The target was a bacterial protein containing a nucleotidyltransferase domain. Its site was a largely helical surface, with a nonpolar center bordered by charged side chains. All structures and effects on binding described here were computed rather than measured, however plausible they may seem.

Target sequence: MANGWSRCCGSDWVVAELDLSQLCLDPRRLAMVQGILRRLLPRSEVWAYGSRITGLSHEASDLDLVARNPDDPNREQPGVAAARMAFMESGLPLRVDLRDWARLPDSFRREIQQGHVVLQIPGRRDDSGVFHVP

Starting minibinder, 81 residues: QLSPYYSSDEEQARALARLIIRARRRGDRRRMDMLMEVAEDFAREIGRNPAADEFVRAIASGRASDREIRRLARELVVEHQ

In silico complex, binder last:
């Protein structure tokens, strides 16, 4: 029992369509992050990268995210500003560093491409999501 | 209808002003740096205009009062509409 508390990676909390086993983030925080992304960036592909993917993270490490248009990586994603604000107001006990892929320099893009996890694929939430009748 | 998180530019502008004021009062330099980036992104998303430029400059100066920041945020919405 004693020293099993480094279980950030290899979690059973894999989303059905995505392999999140390399992402070191507890399931409750992950669900909050995914909820905000789905609501404010529903048409974006979102990648997680950085220390929470490489195994070098600690509990207070930032969560590094980038939003992408999968059809045109140079097109800026509307809603990034709103999502960054929502993360700041969410009560998450960690900072979320959300970037827009279209604004990243090529060297940074290449680094992220070599080590990331796909956290969100666009377009999947509209079919099941909102059909509220007032 | 039911709204998602920030359902209008007005709500987003008010949230941004609130977050900036809070971060300044706390002396949270790292959060202020992030909020400056957010302010630039927001200004771009609403269609860059003189009111947006004034808002960003006022925040960057560090001299704008809380009241002035809230006023400039409201003017972003009026200019946009």
């Amino acid at each position: 029992m004693a020293n099993g508390w480094s279980r950030c990676c290899g979690s059973d909390w894999v989303v059905a369509e995505l392999d999140l086993s390399q992402l070191c983030l507890d399931p409750r925080r992950l669900a909050m992050v995914q909820g905000i992304l789905r609501r404010l960036l529903p048409r974006s592909e979102v990648w997680a990268y950085g220390s929470r993917i490489t195994g070098l993270s600690h509990e207070a490490s930032d969560l590094d995210l980038v939003a992408r248009n999968p059809d045109d990586p140079n097109r800026e994603q509307p809603g990034v500003a709103a999502a960054r604000m929502a993360f700041m107001e969410s009560g998450l006990p960690l900072r979320v560093d959300l970037r827009d892929w279209a604004r990243l320099p090529d060297s940074f893009r290449r680094e992220i491409q070599q080590g990331h996890v796909v956290l969100q694929i666009p377009g999947r939430r509209d079919d099941s999501g909102v059909f509220h009748v007032p | 209808q039911l709204s998602p998180y920030y359902s209008s530019d007005e709500e987003q502008a008010r949230a941004l002003a609130r977050l900036i004021i809070r971060a300044r009062r706390r002396g949270d330099r790292r959060r202020m740096d992030m909020l400056m980036e957010v302010a630039e992104d927001f200004a771009r998303e609403i269609g860059r205009n003189p009111a947006a430029d004034e808002f960003v400059r006022a925040i960057a100066s560090g001299r704008a009062s809380d009241r002035e920041i809230r006023r400039l945020a409201r003017e972003l919405v009026v200019e946009h509409q």

In the starting model, the binder's N-terminal loop lay against target Arg39, Leu40 and the helix that carries Met85. Binder helices 1 and 2 covered target Met85 and Met88, while salt bridges around the edge reached target residues including Arg84, Glu89 and Arg95. Each step modified the best design up to that point, called the template, and was compared with it.

Step 1 introduced S3P in the binder's N-terminal loop, where Ser3 had no persistent contact with the target. The substitution was computed to be favorable and entered the template. Pro3 only grazed target Arg39, and binder Gln12 gained packing against target Ala82. Proline restricts backbone motion, so it may have helped by shaping the loop more than by direct contact.

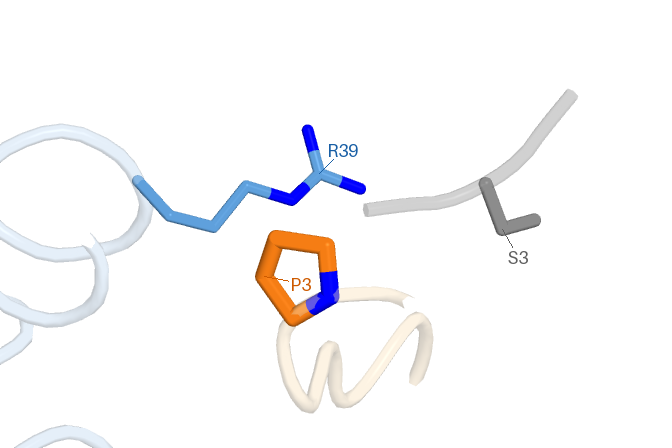
S3P near target Arg39, with the old binder overlaid on the new pose, the old side chain in gray, the new one in orange and target residues in blue. In every panel, a dashed line is a polar contact in that particular model; the text counts only contacts that most of the models share.

Step 2 made L35F in helix 2, at a leucine that rested on target Met88. This was computed to be unfavorable, and the leucine was kept. Phe35 still met Met88, but binder Leu19 lost its own contact with that methionine, and binder Arg18 lost its salt bridge to target Glu89. The larger ring may have displaced the neighboring helix 1.

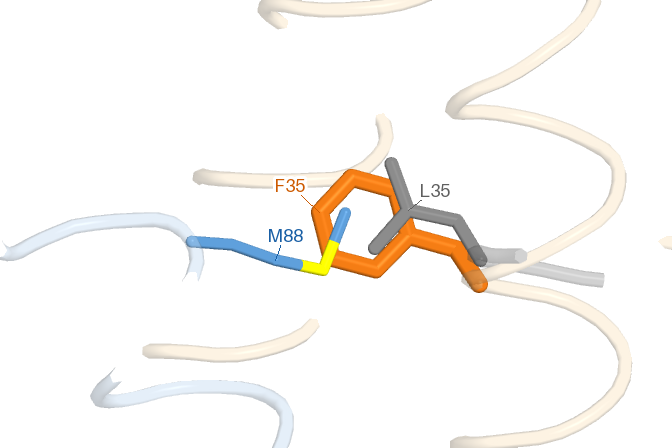
L35F beside target Met88.

In step 3, Y6T replaced a loop tyrosine that lay against target Ala82 and Met85 and hydrogen-bonded to target Glu89. The computed effect was strongly unfavorable, so the template stood. Thr6 made no lasting contact with the target. Although threonine also has a hydroxyl, it was probably too short to reach either the nonpolar patch or the carboxylate.

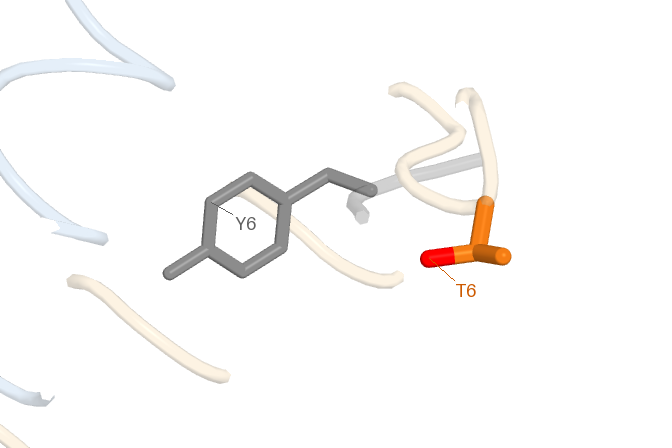
Y6T, with the old binder overlaid on the new pose and no target residue near enough to draw.

Step 4 combined Y6F+R18E. Binder Tyr6 had touched target Ala82, Met85 and Glu89, and Arg18 in helix 1 had formed a salt bridge with that same glutamate. The pair was computed to be unfavorable and was dropped. Phe6 retained only Met85, and Glu18 had no stable partner. New contacts appeared from binder Arg22, Asp41 and Glu45 to target Glu89, Ala81 and the Val80 backbone, respectively. Losing the original polar links to Glu89 may have outweighed these gains, but neither substitution was isolated.

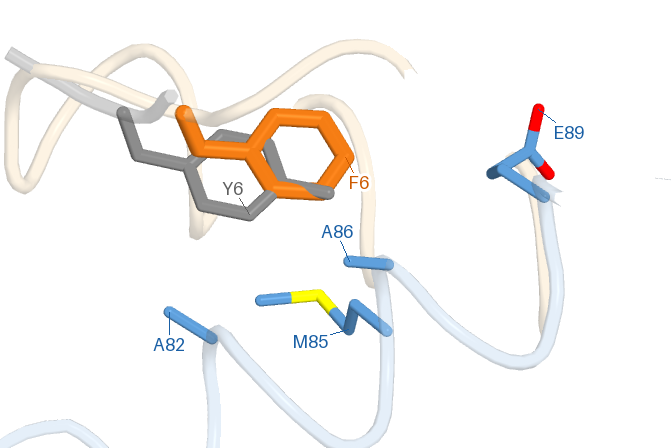
Y6F among target Ala82, Met85, Ala86 and Glu89.

Step 5 applied P3W to the loop proline that lightly touched target Arg39. Tryptophan was computed to be unfavorable, and proline stayed. The backbone of Trp3 formed a hydrogen bond with Arg39, so the contacts alone did not explain the result.

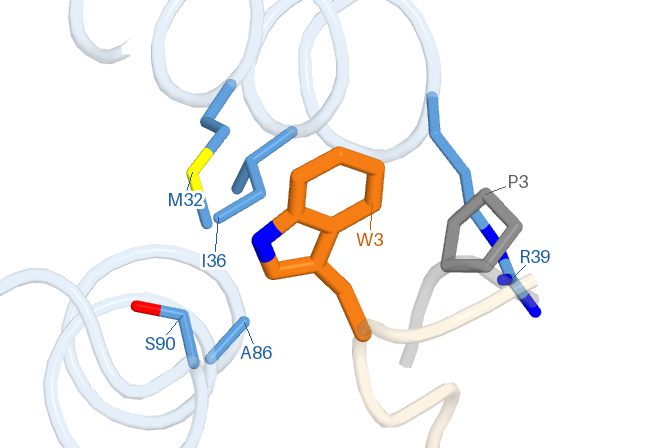
P3W with target Met32, Ile36, Arg39, Ala86 and Ser90.

Step 6 tested P3F+A15E. Binder Pro3 had brushed target Arg39, and Ala15 in helix 1 had been in marginal contact with target Met85 and Glu89. Together the changes were computed to be unfavorable, and neither was retained. Phe3 found no regular partner, and Glu15 only skimmed Met85. The contacts gained in step 4 reappeared, but binder Tyr6 lost its hydrogen bond to Glu89 and binder Leu19 left target Met88. Repulsion between Glu15 and Glu89 was a possible cause, although it could not be separated from the loop change.

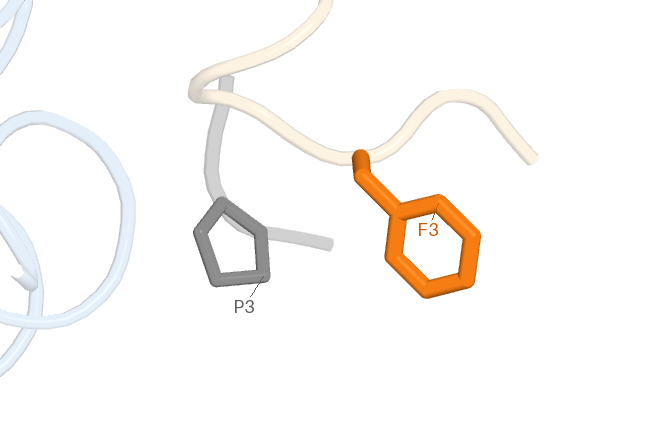
P3F, with the old binder superimposed on the new pose and no target residue within drawing range.

In step 7, L16F changed a helix 1 leucine that sat against target Met85. The template was kept, as the substitution was computed to be unfavorable. Phe16 remained on Met85. Binder Tyr5 gained packing with target Ile36, as did binder Asp41 and Phe42 with target Ala81, but binder Tyr6 and Gln12 both lost target Ala82. This redistribution suggested that the ring shifted how the binder was seated.

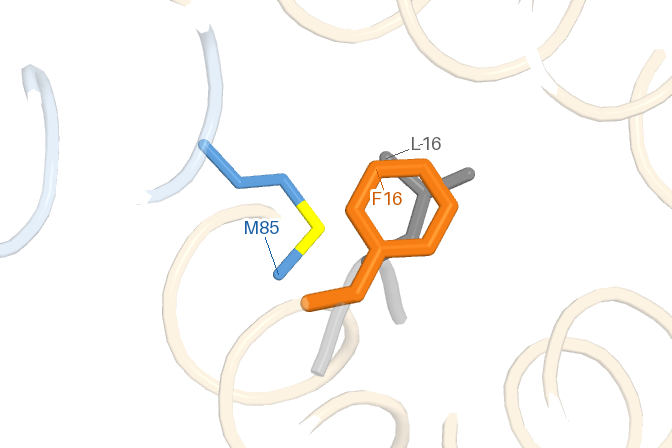
L16F beside target Met85.

Step 8 introduced L19Y in helix 1, where leucine spanned target Met85, Met88 and Glu89. It was computed to be highly unfavorable and was discarded. Tyr19 touched Met85 and Glu89 but not Met88. Binder Tyr6 lost its hydrogen bond to Glu89, although binder Glu45 gained one to the backbone of target Val80. A long, flat ring probably fitted the two methionines less well than leucine did.

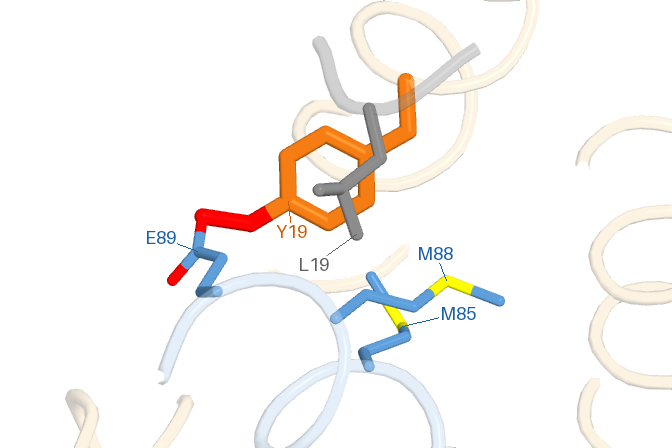
L19Y with target Met85, Met88 and Glu89.

Step 9 paired Y5F+R24Q. Tyr5 in the binder loop had leaned on target Arg39 and Leu40, whereas Arg24 in helix 1 had no consistent target contact. The combination, computed to be favorable, became the template. Phe5 kept the same partners, and Gln24 stayed out of the interface. The tyrosine hydroxyl thus seemed dispensable for this packing, but the contacts did not reveal why the design improved or which substitution was responsible.

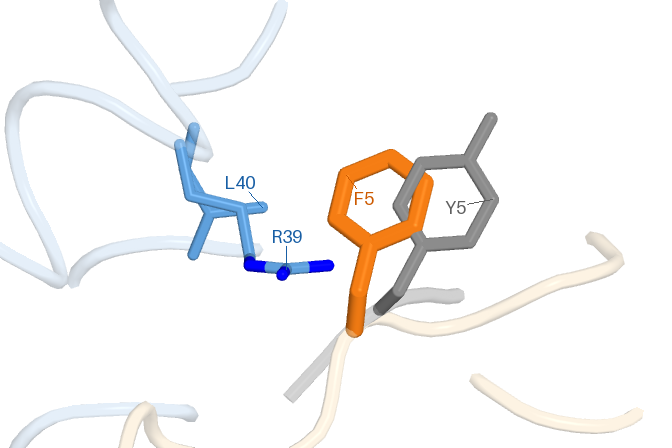
Y5F beside target Arg39 and Leu40.

Step 10 reversed a charge in helix 3 with E54R, at a glutamate that did not engage the target. The change was computed to be neutral and was not adopted. Arg54 did not engage it either, consistent with a position outside the interface.

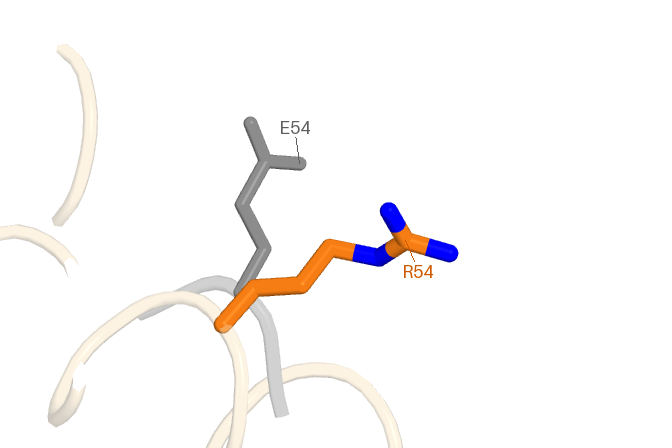
E54R, with no target residue close enough to be shown.

Step 11 made L19V+E40Q. Binder Leu19 had contacted target Met85, Met88 and Glu89, while Glu40 in helix 2 had no steady partner on the target. This pair was computed to be strongly unfavorable, leaving the template unchanged. Val19 reached only Glu89, and Gln40 made no lasting contact. The shorter valine's loss of both methionines was the likeliest cause and agreed with step 8, although a contribution from E40Q could not be excluded.

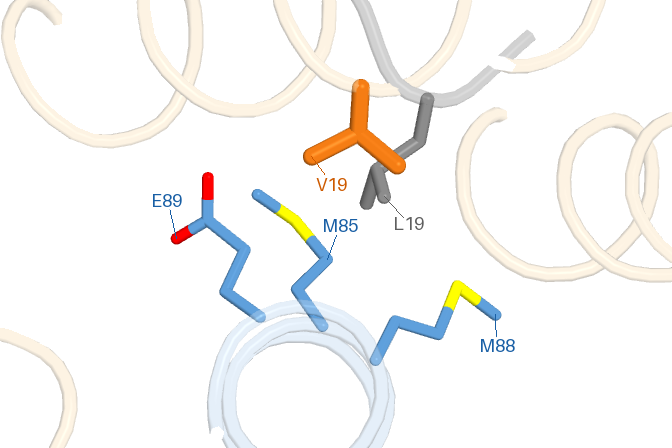
L19V with target Met85, Met88 and Glu89.

In step 12, M34D replaced a helix 2 methionine that lay against target Met88. Aspartate was computed to be favorable and was carried forward. Asp34 formed a salt bridge with target Arg95, and binder Arg31 no longer sat close to that like charge. Arg95 had previously faced binder Arg30 and Arg31, so an acid in this positive cluster was probably worth more than the nonpolar contact it replaced.

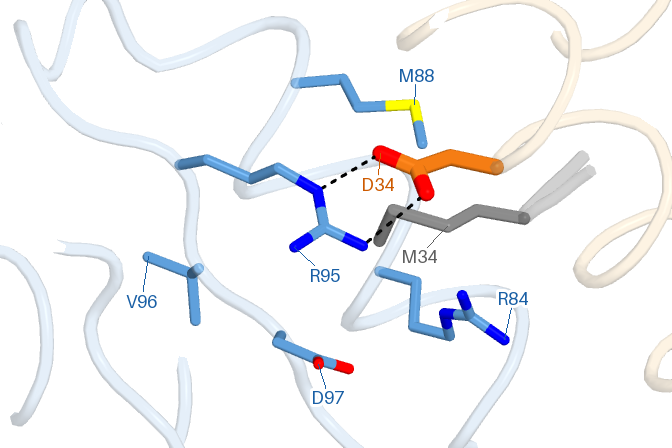
M34D with target Arg84, Met88, Arg95, Val96 and Asp97.

Step 13 introduced D41T farther along helix 2, where aspartate formed a salt bridge with target Arg84. The computed effect was favorable, and this design became the template. Thr41 nestled against target Val80 and Ala81, while binder Arg18 lost its salt bridge to target Glu89. Threonine's methyl group likely suited this small nonpolar patch better than a carboxylate, and binder Asp34 and Glu37 supplied charge partners for Arg84 in the resulting model.

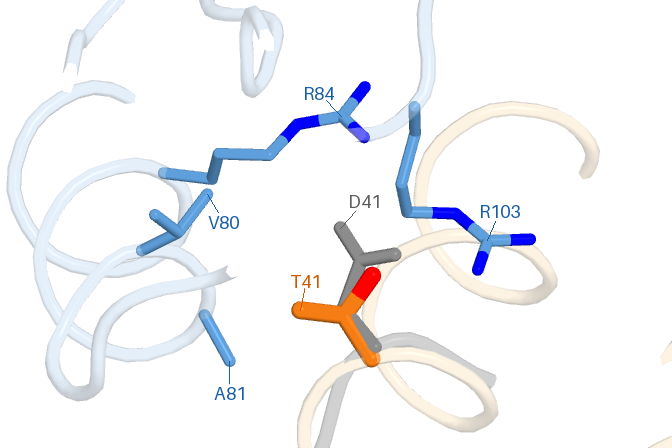
D41T among target Val80, Ala81, Arg84 and Arg103.

Step 14 applied D34N to the helix 2 aspartate, which by then formed salt bridges with target Arg84 and Arg95 and also packed against the latter. The amide was computed to be unfavorable, so aspartate remained. Asn34 lost those interactions and settled against target Met88. Because the two side chains are nearly the same size, the comparison pointed to negative charge as the useful property here.

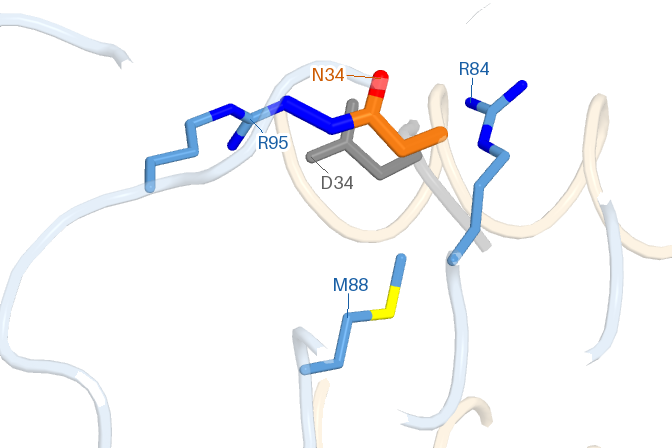
D34N with target Arg84, Met88 and Arg95.

Step 15 tested P3L. In the current template, binder Pro3 rested on target Ile36 and Ala86, and its backbone hydrogen-bonded to target Arg39. Leucine was computed to make little difference and was not taken up. Leu3 only grazed target Leu40, while binder Leu2 and Gln12 lost their packing with target Arg39 and Ala82, respectively. The contacts did not explain why these losses were tolerated.

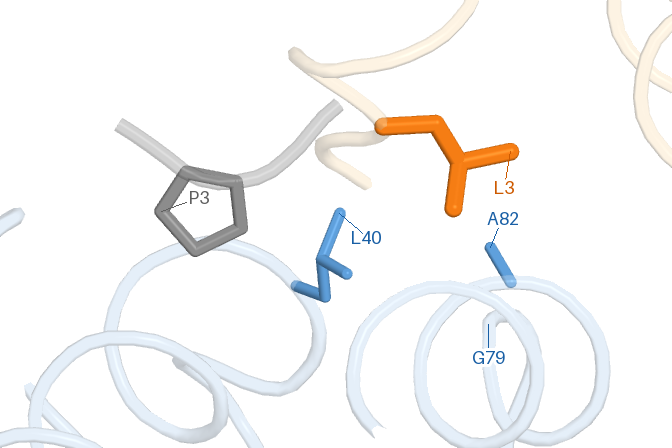
P3L with target Leu40, Gly79 and Ala82, the old binder overlaid on the new pose.

In step 16, E37Q altered a helix 2 glutamate that was salt-bridged to target Arg84. The outcome was computed to be neutral, and the template stood. Gln37 hydrogen-bonded to the same arginine, and binder Pro3 lost contact with target Ile36. An uncharged polar partner apparently sufficed, perhaps because binder Asp34 provided a negative charge nearby.

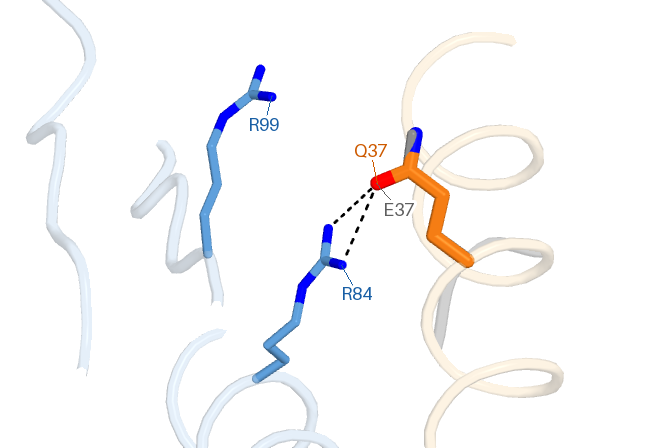
E37Q beside target Arg84 and Arg99.

Step 17 made P3Y at the loop proline that contacted target Ile36, Ala86 and Arg39. No appreciable change was computed, and proline was retained. Tyr3 lay against target Met32 and Ile36, without the Ala86 contact or the backbone hydrogen bond. The new packing may have roughly offset what was lost.

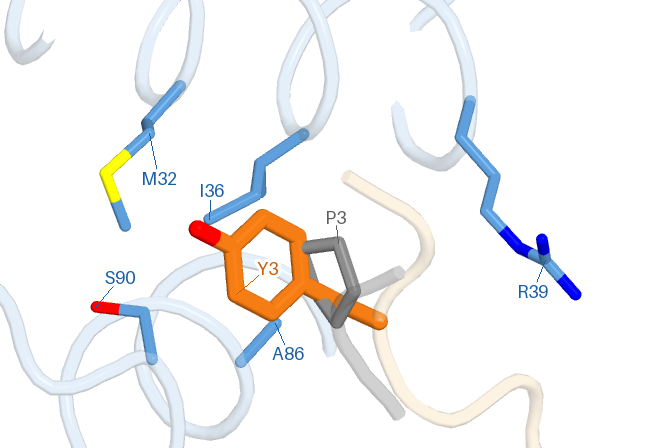
P3Y with target Met32, Ile36, Arg39, Ala86 and Ser90.

Step 18 introduced A15N in helix 1, where alanine just reached target Met85. It was computed to be neutral and was not carried forward. Asn15 hydrogen-bonded to target Glu89, binder Arg18 regained its salt bridge there, and binder Pro3 gained packing with target Glu89 and Ser90. However, binder Tyr6 left target Ala82 and Met85, and binder Leu2 left target Arg39. The gains and losses appeared to cancel.

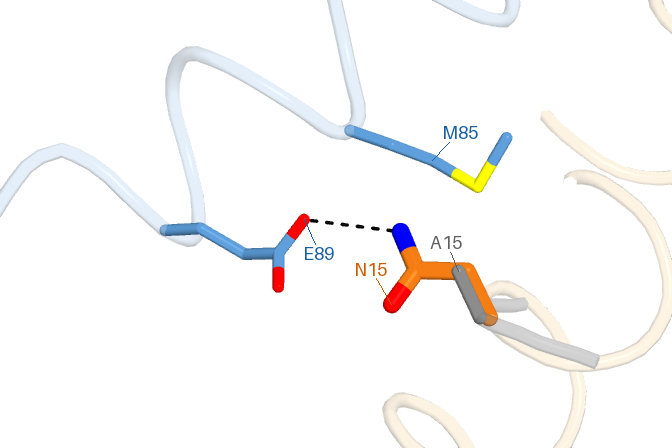
A15N beside target Met85 and Glu89.

The best design overall was the template from step 13, carrying S3P+Y5F+R24Q+M34D+D41T. It was computed to be far more favorable than the starting design, and its interface was predicted with confidence.

Final sequence: QLPPFYSSDEEQARALARLIIRAQRRGDRRRMDDLMEVAETFAREIGRNPAADEFVRAIASGRASDREIRRLARELVVEHQ

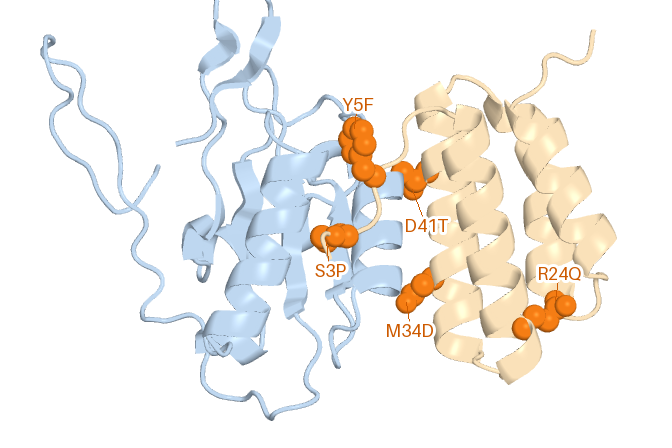
The whole final complex, with the target in pale blue, the binder in pale orange and side chains that differ from the start as orange spheres.

Overall, the predictions favored a closely fitted nonpolar center over target Met85 and Met88, formed by binder Leu16, Leu19, Leu35 and Val38 together with Tyr6 and Gln12. Designs with aromatic rings in place of those leucines fared worse, and those with tyrosine or valine at binder position 19, or threonine at position 6, fared far worse. In the binder loop, the models favored keeping Tyr6 and accepted phenylalanine at position 5 against target Arg39 and Leu40. Proline at position 3 outperformed serine and tryptophan, although leucine and tyrosine matched it on a later template.

At the rim, the predictions favored side chains matched to their immediate surroundings: an acid at binder position 34 for target Arg84 and Arg95, threonine at position 41 for target Val80 and Ala81, and either glutamate or glutamine at position 37. Binder Arg22, Arg30 and Arg44 completed the modelled edge by pairing with target Glu89, Asp62 and Glu76, while binder Glu45 hydrogen-bonded to the target backbone from Gly79 to Ala81. The changes to avoid, by these predictions, were resizing the central side chains, removing the charge at binder position 34 and, less certainly because they were tested only in pairs, placing acids at binder positions 15 or 18 near target Glu89.